The binder here is a nanobody that covers a patch where helix meets loop on its target. The patch mixes aromatic rings, prolines and other greasy side chains with a few charged and polar groups, so both shape and charge matter. The target is a bacterial PIN domain-containing protein, and the chain shown may be a single domain of it. PIN domains are commonly metal-dependent nucleases.

Target sequence: MRLLLDTHVLIWWWTDRSLLPDTIDQMIESGADRIFVSSVNAWEIATKARLGKLPQLLPYLDRYEAAVLDADFKPLNLTMAHGLRAGAYDAPHRDPFDRMLAAQAELEGLTLLTRDPAFAAFPCQTLWHQPMLSEKRLTYRS

Starting nanobody: QVQLQESGGGLVQAGGSLRLSCAASGSSIRNYTAGWYRQAPGKQREFVAISAGGKLIYAGSVKGRFTISRDNAKNTVYLQMNSLEPEDTAVYYCNVFRDFRGYWGQGTQVTVSA

Folding the sequences together gives this model.
Amino acid sequence: MRLLLDTHVLIWWWTDRSLLPDTIDQMIESGADRIFVSSVNAWEIATKARLGKLPQLLPYLDRYEAAVLDADFKPLNLTMAHGLRAGAYDAPHRDPFDRMLAAQAELEGLTLLTRDPAFAAFPCQTLWHQPMLSEKRLTYRS
Amino acid sequence: QVQLQESGGGLVQAGGSLRLSCAASGSSIRNYTAGWYRQAPGKQREFVAISAGGKLIYAGSVKGRFTISRDNAKNTVYLQMNSLEPEDTAVYYCNVFRDFRGYWGQGTQVTVSA
């Protein structure tokens, strides 16, 4: 699959992978899928860090692009078409980060990896797996 | 490269105190963001305290009761927990993080009885 990460998913994957269901964690780790990270993710992360919401990441933001490449994630730039589409959605959801991610997912044919049900208001494809409780406890070691 | 071992957990009555230690080996942690996190049964792991570049940041539920500190010469991170409440019962994990890479300890159980 061609997957676009929601910003919270990217933050959790870097800072605390126990917050991801095992199926999602393995999907990102395995290298079987192409993982895209948006310029919108960077904007949201830098914004949250400036506001004091990401103290663990703040000292390392100058290394952000290197970390993306080291993870073998594919950077996705924001285009004028993405911006126009995000602004045009006739949906009640007003968060500009979410609207931009939805537009990129729709126009680039990516599946947005997110647990946020608010994305159901947009025409993009979304994915979130619930782990089976009996099988997932021992699949991760760090 | 970094291995972390927590100690100092145990059973304590409400209103009591505990001091957790996190000994690091393999590499110096002086340039790492260090932190304490906790996980109660059936809940997700949550932030407790972080020490980053001389700044100390606490979760609202523990501010004023818990103190994070470190001793770089001993390569060790501490959490002083005062005025403990039953809601503080959890497995406490030490974490160090640098350059988008992090290491976790195995955790130490803290149980606060009424």
């Amino acid at each position: 699959m061609r997957l676009l990460l929601d910003t919270h998913v990217l933050i959790w994957w870097w800072t605390d992978r126990s917050l991801l269901p095992d199926t999602i964690d393995q999907m990102i780790e395995s290298g079987a899928d192409r993982i895209f990270v948006s310029s919108v993710n960077a904007w949201e992360i830098a914004t949250k860090a400036r506001l004091g919401k990401l103290p663990q990441l703040l000292p390392y933001l100058d290394r952000y692009e290197a970390a993306v490449l080291d993870a073998d994630f594919k950077p996705l730039n924001l285009t004028m078409a993405h911006g126009l589409r995000a602004g045009a959605y006739d949906a009640p959801h007003r968060d500009p980060f979410d609207r931009m991610l939805a537009a990129q997912a729709e126009l680039e044919g990516l599946t947005l990896l997110t647990r946020d049900p608010a994305f159901a208001a947009f025409p993009c494809q979304t994915l979130w797996h619930q782990p089976m409780l009996s099988e997932k406890r021992l699949t991760y070691r760090s | 490269q970094v291995q972390l071992q927590e100690s100092g957990g145990g059973l304590v009555q409400a209103g009591g105190s505990l001091r957790l230690s996190c000994a690091a080996s393999g590499s110096s942690i002086r340039n790492y963001t260090a932190g304490w996190y906790r996980q109660a049964p059936g809940k997700q792991r949550e932030f407790v305290a972080i020490s980053a570049g001389g700044k100390l940041i606490y979760a609202g539920s523990v501010k004023g009761r818990f103190t994070i500190s470190r001793d770089n010469a001993k390569n060790t991170v501490y959490l002083q927990m005062n005025s403990l409440e039953p809601e503080d019962t959890a497995v406490y994990y030490c974490n160090v993080f640098r350059d988008f890479r992090g290491y976790w300890g195995q955790g130490t159980q803290v149980t606060v009885s009424a």

Numbering runs sequentially along each chain, so nanobody positions will not always match standard antibody schemes. All structures and outcomes below are computed by a prediction model; nothing was measured in a lab.

In the starting model, the binder's CDR3 does most of the work. Phe97 and Phe100 sit among the target's Trp14, Leu57 and Tyr60, while Asp99 forms a salt bridge with the target's Arg63. Thr33 in CDR1 and Ile50 in CDR2 cover the loop around the target's Gln56. From the framework, Arg45 pairs with the target's Asp16.

The first design combines R98Q and F100L, both in CDR3. Arg98 lies against the target's Tyr60, and Phe100 touches Trp14, Leu57, Tyr60, Arg63, Tyr64 and Ala67. The pair is predicted to be strongly deleterious, so the starting nanobody remains the working design. The model finds no reliable placement for either new residue. Losing the aromatic ring at 100 probably hurts, though the pair can't be separated.

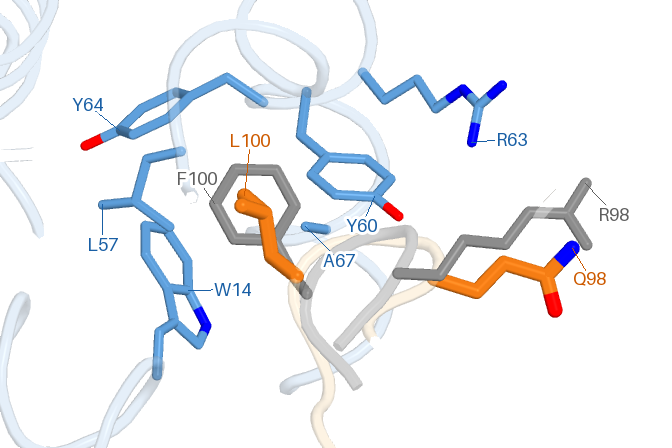
Close-up of F100L and R98Q, with the old side chains in gray, the new ones in orange and the target's Trp14, Leu57, Tyr60, Arg63, Tyr64 and Ala67 in blue. Each close-up shows one of several predicted models, with close polar atoms joined by dashes; a bond that most other predictions lack is treated as absent in the text.

Next come T33W in CDR1 and F97M in CDR3. Thr33 contacts Gln56 and hydrogen-bonds to Tyr60. Phe97 lies against Trp14, Thr15, Gln56, Leu57 and Tyr60, and its backbone also hydrogen-bonds to Tyr60. This design underperforms in silico by a wide margin, and the working design is unchanged. Neither new side chain is placed with confidence. Methionine is greasy but not aromatic, which may be part of the problem.

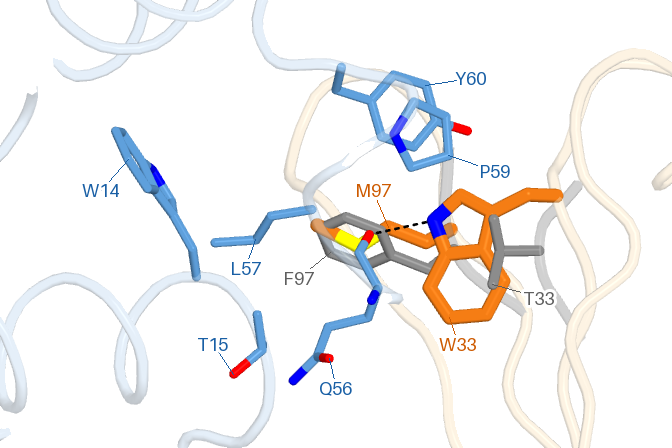
Close-up of F97M and T33W, with the target's Trp14, Thr15, Gln56, Leu57, Pro59 and Tyr60.

The third design carries I50T in CDR2 and D99T in CDR3. Ile50 rests on Pro55 and Gln56, while Asp99 contacts Arg63 and forms the salt bridge with it. Predicted binding is much weaker, and the working design stays put. No trustworthy contacts can be read for the new residues. Threonine has no charge, so it can't replace the salt bridge, a likely contributor to the loss.

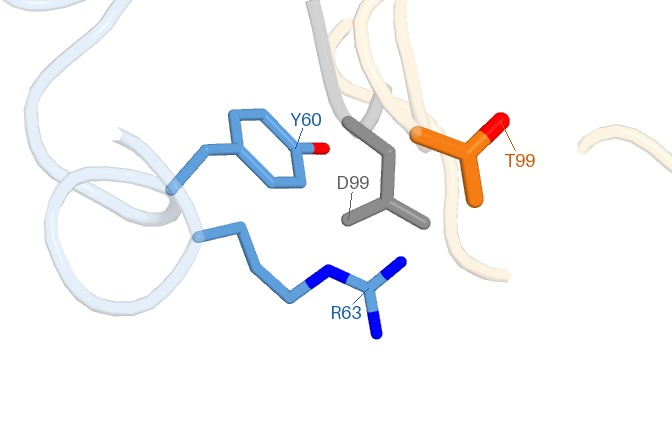
Close-up of D99T laid onto the earlier design's pose, with the target's Tyr60 and Arg63.

Now A52H in CDR2 joins G102S near the end of CDR3. Neither Ala52 nor Gly102 makes a steady contact with the target. The combination is computed to be highly favorable and becomes the new working design. His52 now touches Pro59, and Ser102 sits against Thr15 while its side chain hydrogen-bonds to that residue's backbone. Both positions gain a contact where there was none, which plausibly explains the improvement, but the shares are unknown.

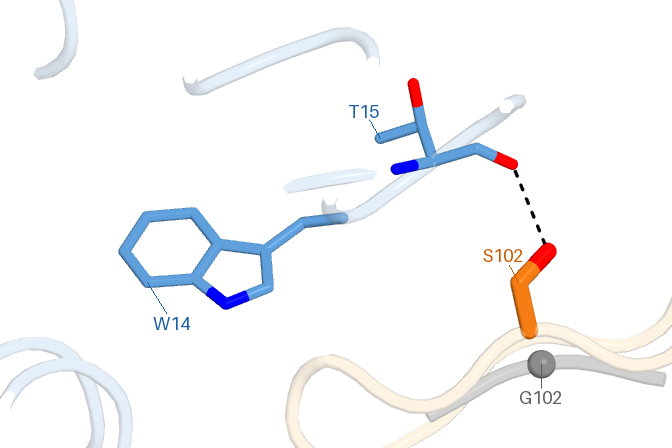
Close-up of G102S, with the target's Trp14 and Thr15.

On that background, N95I and F97L both fall in CDR3. Asn95 hydrogen-bonds to Gln56. Phe97 touches Thr15, Gln56, Leu57 and Tyr60 and keeps its backbone hydrogen bond to Tyr60. The design is predicted to impair binding severely and is not carried forward. The model can't settle either replacement. Isoleucine can't hydrogen-bond through its side chain and leucine lacks a ring, so either change could contribute.

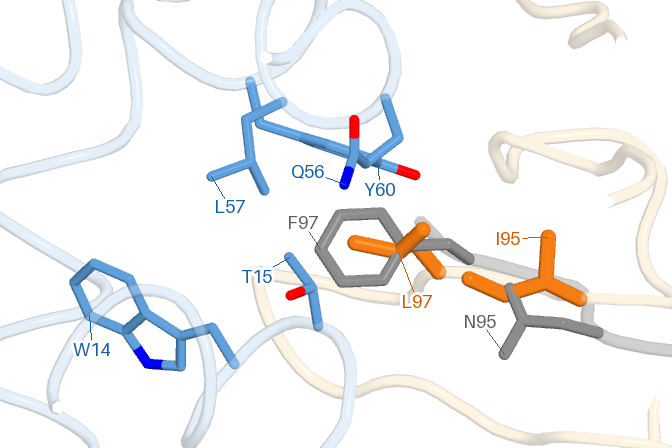
Close-up of F97L and N95I, with the target's Trp14, Thr15, Gln56, Leu57 and Tyr60.

F97N is then paired with its neighbor R98T. Phe97 has the contacts just described, and Arg98 lies against Tyr60. Again the result is strongly unfavorable by computation, leaving the working design as it was. Neither new residue has a dependable position. Asparagine is small and polar, likely a poor stand-in for a phenylalanine ring beside Leu57 and Tyr60.

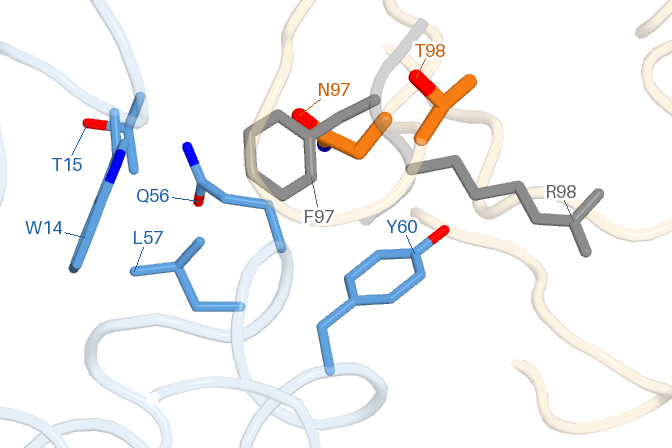
Close-up of F97N and R98T, with the target's Trp14, Thr15, Gln56, Leu57 and Tyr60.

Another design alters both CDR3 phenylalanines, with F97S and F100W. Phe97 still covers Thr15, Gln56, Leu57 and Tyr60, and Phe100 still spans Trp14, Leu57, Tyr60, Arg63, Tyr64 and Ala67. In silico it falls far short of the working design, which is kept. The new contacts are unresolved. Serine removes the ring at 97, a probable cost; whether tryptophan at 100 is harmful by itself remains open.

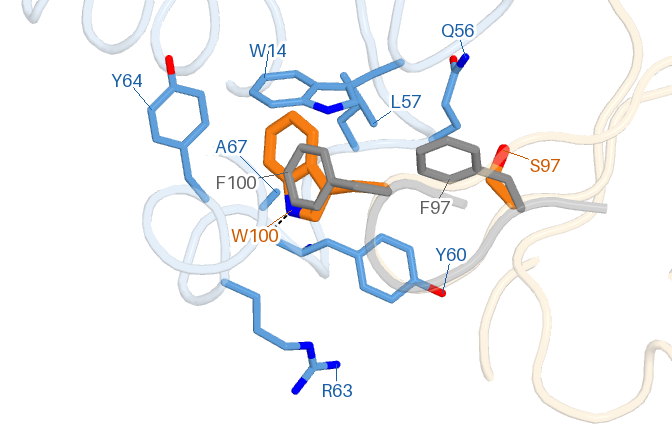
Close-up of F100W and F97S, with the target's Trp14, Gln56, Leu57, Tyr60, Arg63, Tyr64 and Ala67.

T33R in CDR1 comes with S102G, which restores the original glycine in CDR3. Thr33 hydrogen-bonds to Tyr60, and Ser102 touches Thr15 and hydrogen-bonds to its backbone. Predicted binding drops sharply, so Thr33 and Ser102 both stay. No secure pose emerges for the replacements. Glycine has no side chain with which to keep the Thr15 hydrogen bond, which may account for some of the loss.

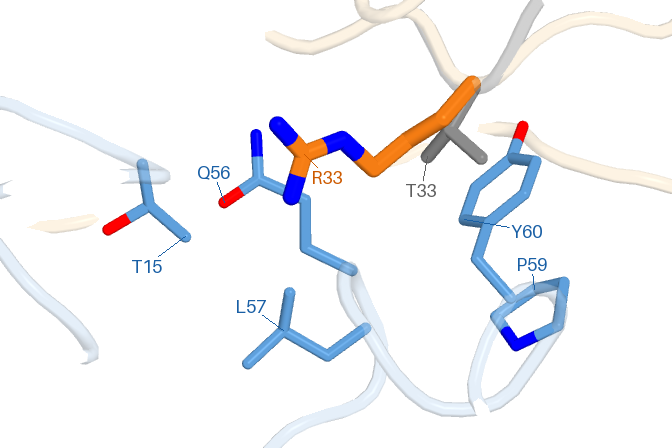
Close-up of T33R laid onto the earlier design's pose, with the target's Thr15, Gln56, Leu57, Pro59 and Tyr60.

Two conservative substitutions follow: Y32F in CDR1 and I50V in CDR2. Tyr32 only grazes Tyr60, and Ile50 rests on Pro55. The design is predicted to be deleterious, though less drastically than the earlier losses, and the working design holds. Phe32 makes the same marginal contact as before, while Val50 has no steady contact at all. Valine is slightly smaller than isoleucine, which could explain the lost touch on Pro55.

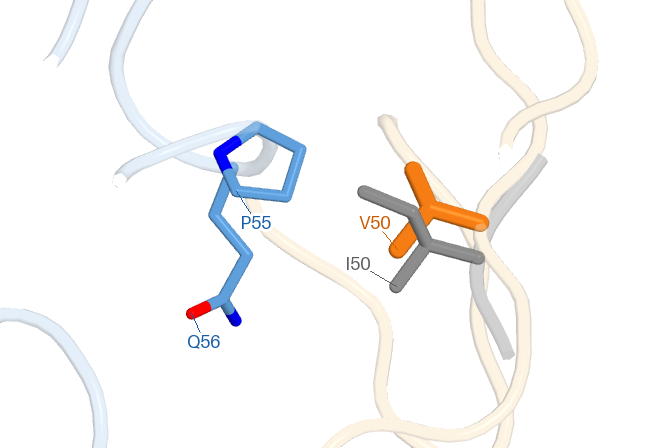
Close-up of I50V, with the target's Pro55 and Gln56.

T33V in CDR1 is combined with G53D in CDR2. Thr33 hydrogen-bonds to Tyr60; Gly53 has no steady target contact. This design outperforms the working design in silico and replaces it. Val33 trades the hydrogen bond for contact with Gln56, and Asp53 still touches nothing steadily. Elsewhere, Asp99 gains contact with Arg63, while Phe97 loses its backbone hydrogen bond to Tyr60. The greasier residue at 33 may suit this spot, but the contacts don't show what Asp53 adds.

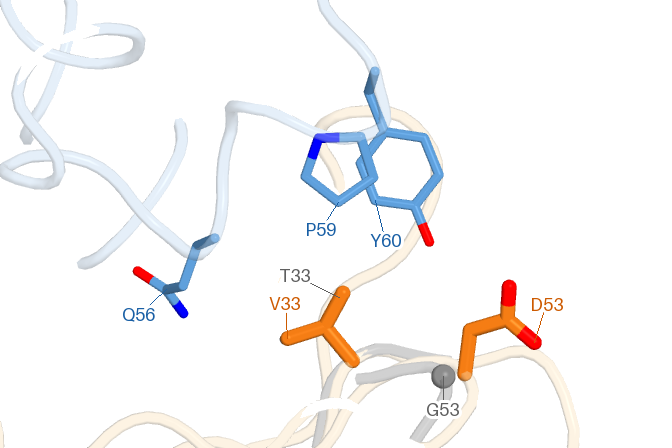
Close-up of T33V and G53D, with the target's Gln56, Pro59 and Tyr60.

Then CDR1 takes two larger rings, Y32W and V33F. Tyr32 makes only a marginal contact with Tyr60, and Val33 sits on Gln56. The pair is predicted to be beneficial and becomes the working design. Phe33 now reaches Pro55, Gln56, Pro59 and Tyr60, whereas Trp32 has no steady contact. His52 loses its touch on Pro59, and Asn95 loses its hydrogen bond to Gln56. The broad aromatic face of Phe33 probably more than compensates, with Trp32's share unclear.

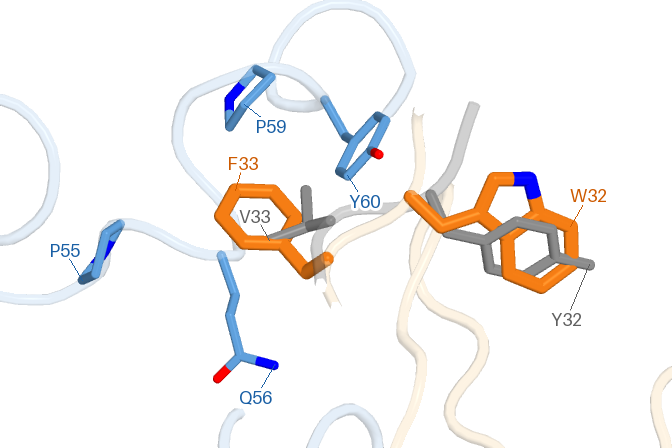
Close-up of V33F and Y32W, with the target's Pro55, Gln56, Pro59 and Tyr60.

F97I and S102N return to CDR3. Phe97 covers Thr15, Gln56, Leu57 and Tyr60; Ser102 contacts Thr15 and hydrogen-bonds to its backbone. Computed binding is far weaker, and the working design survives intact. Neither new residue can be placed reliably. Isoleucine is greasy but has no aromatic ring, a plausible weakness at 97.

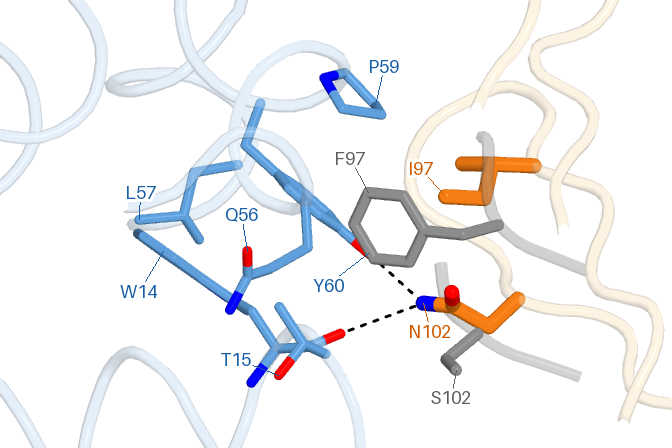
Close-up of F97I and S102N, with the target's Trp14, Thr15, Gln56, Leu57, Pro59 and Tyr60.

The next pair is R98M and S102W. Arg98 lies on Tyr60, and Ser102 holds its contact and hydrogen bond at Thr15. The design is computed to be highly unfavorable and is dropped. The model gives no firm contacts for Met98 or Trp102. Tryptophan is far bulkier than serine, so crowding is possible, but the effects of the two substitutions remain entangled.

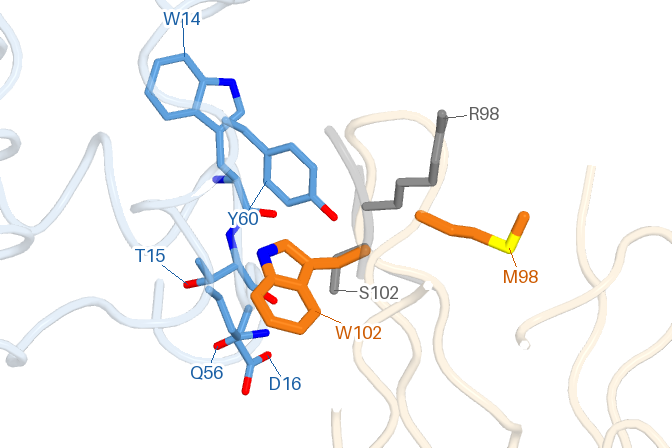
Close-up of S102W and R98M laid onto the earlier design's pose, with the target's Trp14, Thr15, Asp16, Gln56 and Tyr60.

F97V is tried alongside D99N. Phe97 touches Thr15, Gln56, Leu57 and Tyr60, and Asp99 contacts Arg63 and forms the salt bridge with it. In silico the design underperforms badly, so both original residues remain. Here the new contacts are visible. Val97 keeps Gln56 and Tyr60, with a backbone hydrogen bond to the latter, but loses Thr15 and Leu57. Asn99 still touches and hydrogen-bonds to Arg63. Phe33 also loses Pro59, and framework contacts from Gln44 to Leu19 and Arg45 to Ser18 disappear. A smaller side chain at 97 and a missing charge at 99 both fit the result.

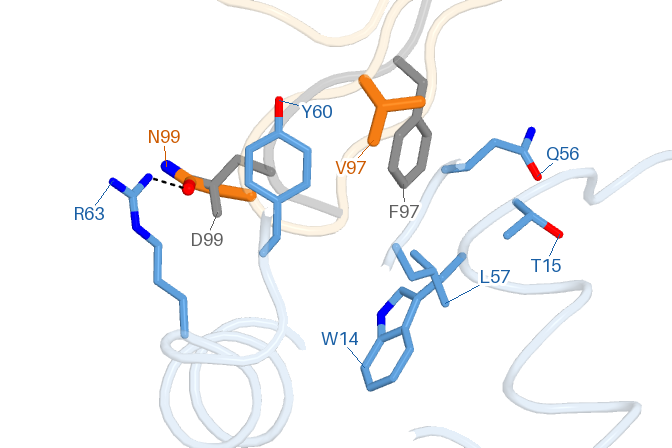
Close-up of F97V and D99N, with the target's Trp14, Thr15, Gln56, Leu57, Tyr60 and Arg63.

F33M in CDR1 is paired with F97Y in CDR3. Phe33 spans Pro55, Gln56, Pro59 and Tyr60, and Phe97 covers Thr15, Gln56, Leu57 and Tyr60. Predicted binding is weaker, but not dramatically so, and the working design stands. Met33 retains only Gln56 and Pro59. Tyr97 keeps Thr15, Gln56 and Tyr60 and hydrogen-bonds to the backbone of Trp14, but loses Leu57. The narrower reach of methionine may matter, and the added hydrogen bond evidently doesn't offset the pair's combined cost.

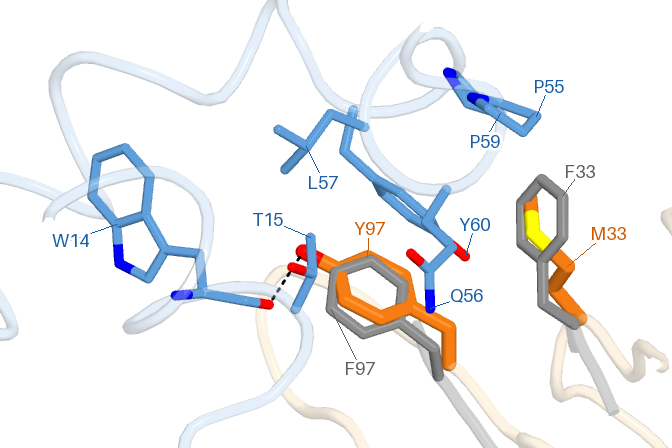
Close-up of F97Y and F33M, with the target's Trp14, Thr15, Pro55, Gln56, Leu57, Pro59 and Tyr60.

R98I and F100T bring the focus back to the tip of CDR3. Arg98 lies against Tyr60, and Phe100 touches Trp14, Leu57, Tyr60, Arg63, Tyr64 and Ala67. The pair is predicted to be severely deleterious, and the working design is retained. Neither new side chain has a credible placement. Threonine is much smaller than phenylalanine and lacks its ring, so it probably can't cover the same surface.

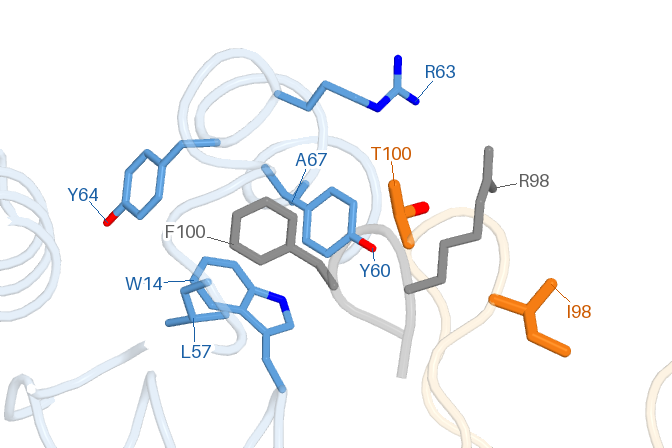
Close-up of F100T and R98I laid onto the earlier design's pose, with the target's Trp14, Leu57, Tyr60, Arg63, Tyr64 and Ala67.

The overall best is therefore the design that introduced Trp32 and Phe33, which also carries His52, Asp53 and Ser102. It is predicted to bind far better than the starting nanobody.

Final nanobody: QVQLQESGGGLVQAGGSLRLSCAASGSSIRNWFAGWYRQAPGKQREFVAISHDGKLIYAGSVKGRFTISRDNAKNTVYLQMNSLEPEDTAVYYCNVFRDFRSYWGQGTQVTVSA

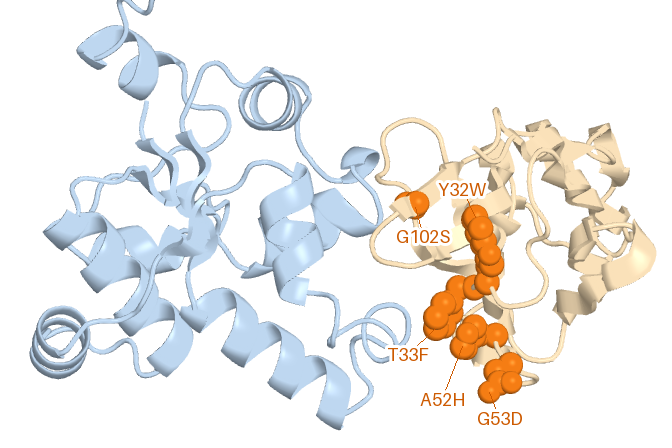
The whole final complex, with the target in pale blue, the binder in pale orange and the side chains that differ from the start shown as orange spheres.

For this target, the predictions favor a binder with aromatic residues at 33, 97 and 100. Phe33 covers the Pro55 to Tyr60 loop region, and Phe97 bridges Thr15, Gln56, Leu57 and Tyr60. Every substitution tried at 97 sits in a losing pair, with the aromatic tyrosine in the mildest of those losses. Phe100 fills the area between Trp14 and Ala67, and no design replacing it holds up, even with tryptophan.

Around that core, the predictions favor a negative charge at 99 to meet Arg63, since both uncharged replacements appear in badly losing designs. They also favor keeping Arg98 against Tyr60, Ile50 near Pro55 and Gln56, and a small serine at 102 for the Thr15 backbone. Arg45 and Trp104 both meet Asp16 and were never varied, so their importance is untested. The choices to avoid are small or polar residues at 97, loss of the ring at 100 and loss of the charge at 99. Because every design changes two positions at once, these are well-supported leanings rather than isolated effects, and the benefits of Trp32, His52 and Asp53 in particular remain unassigned.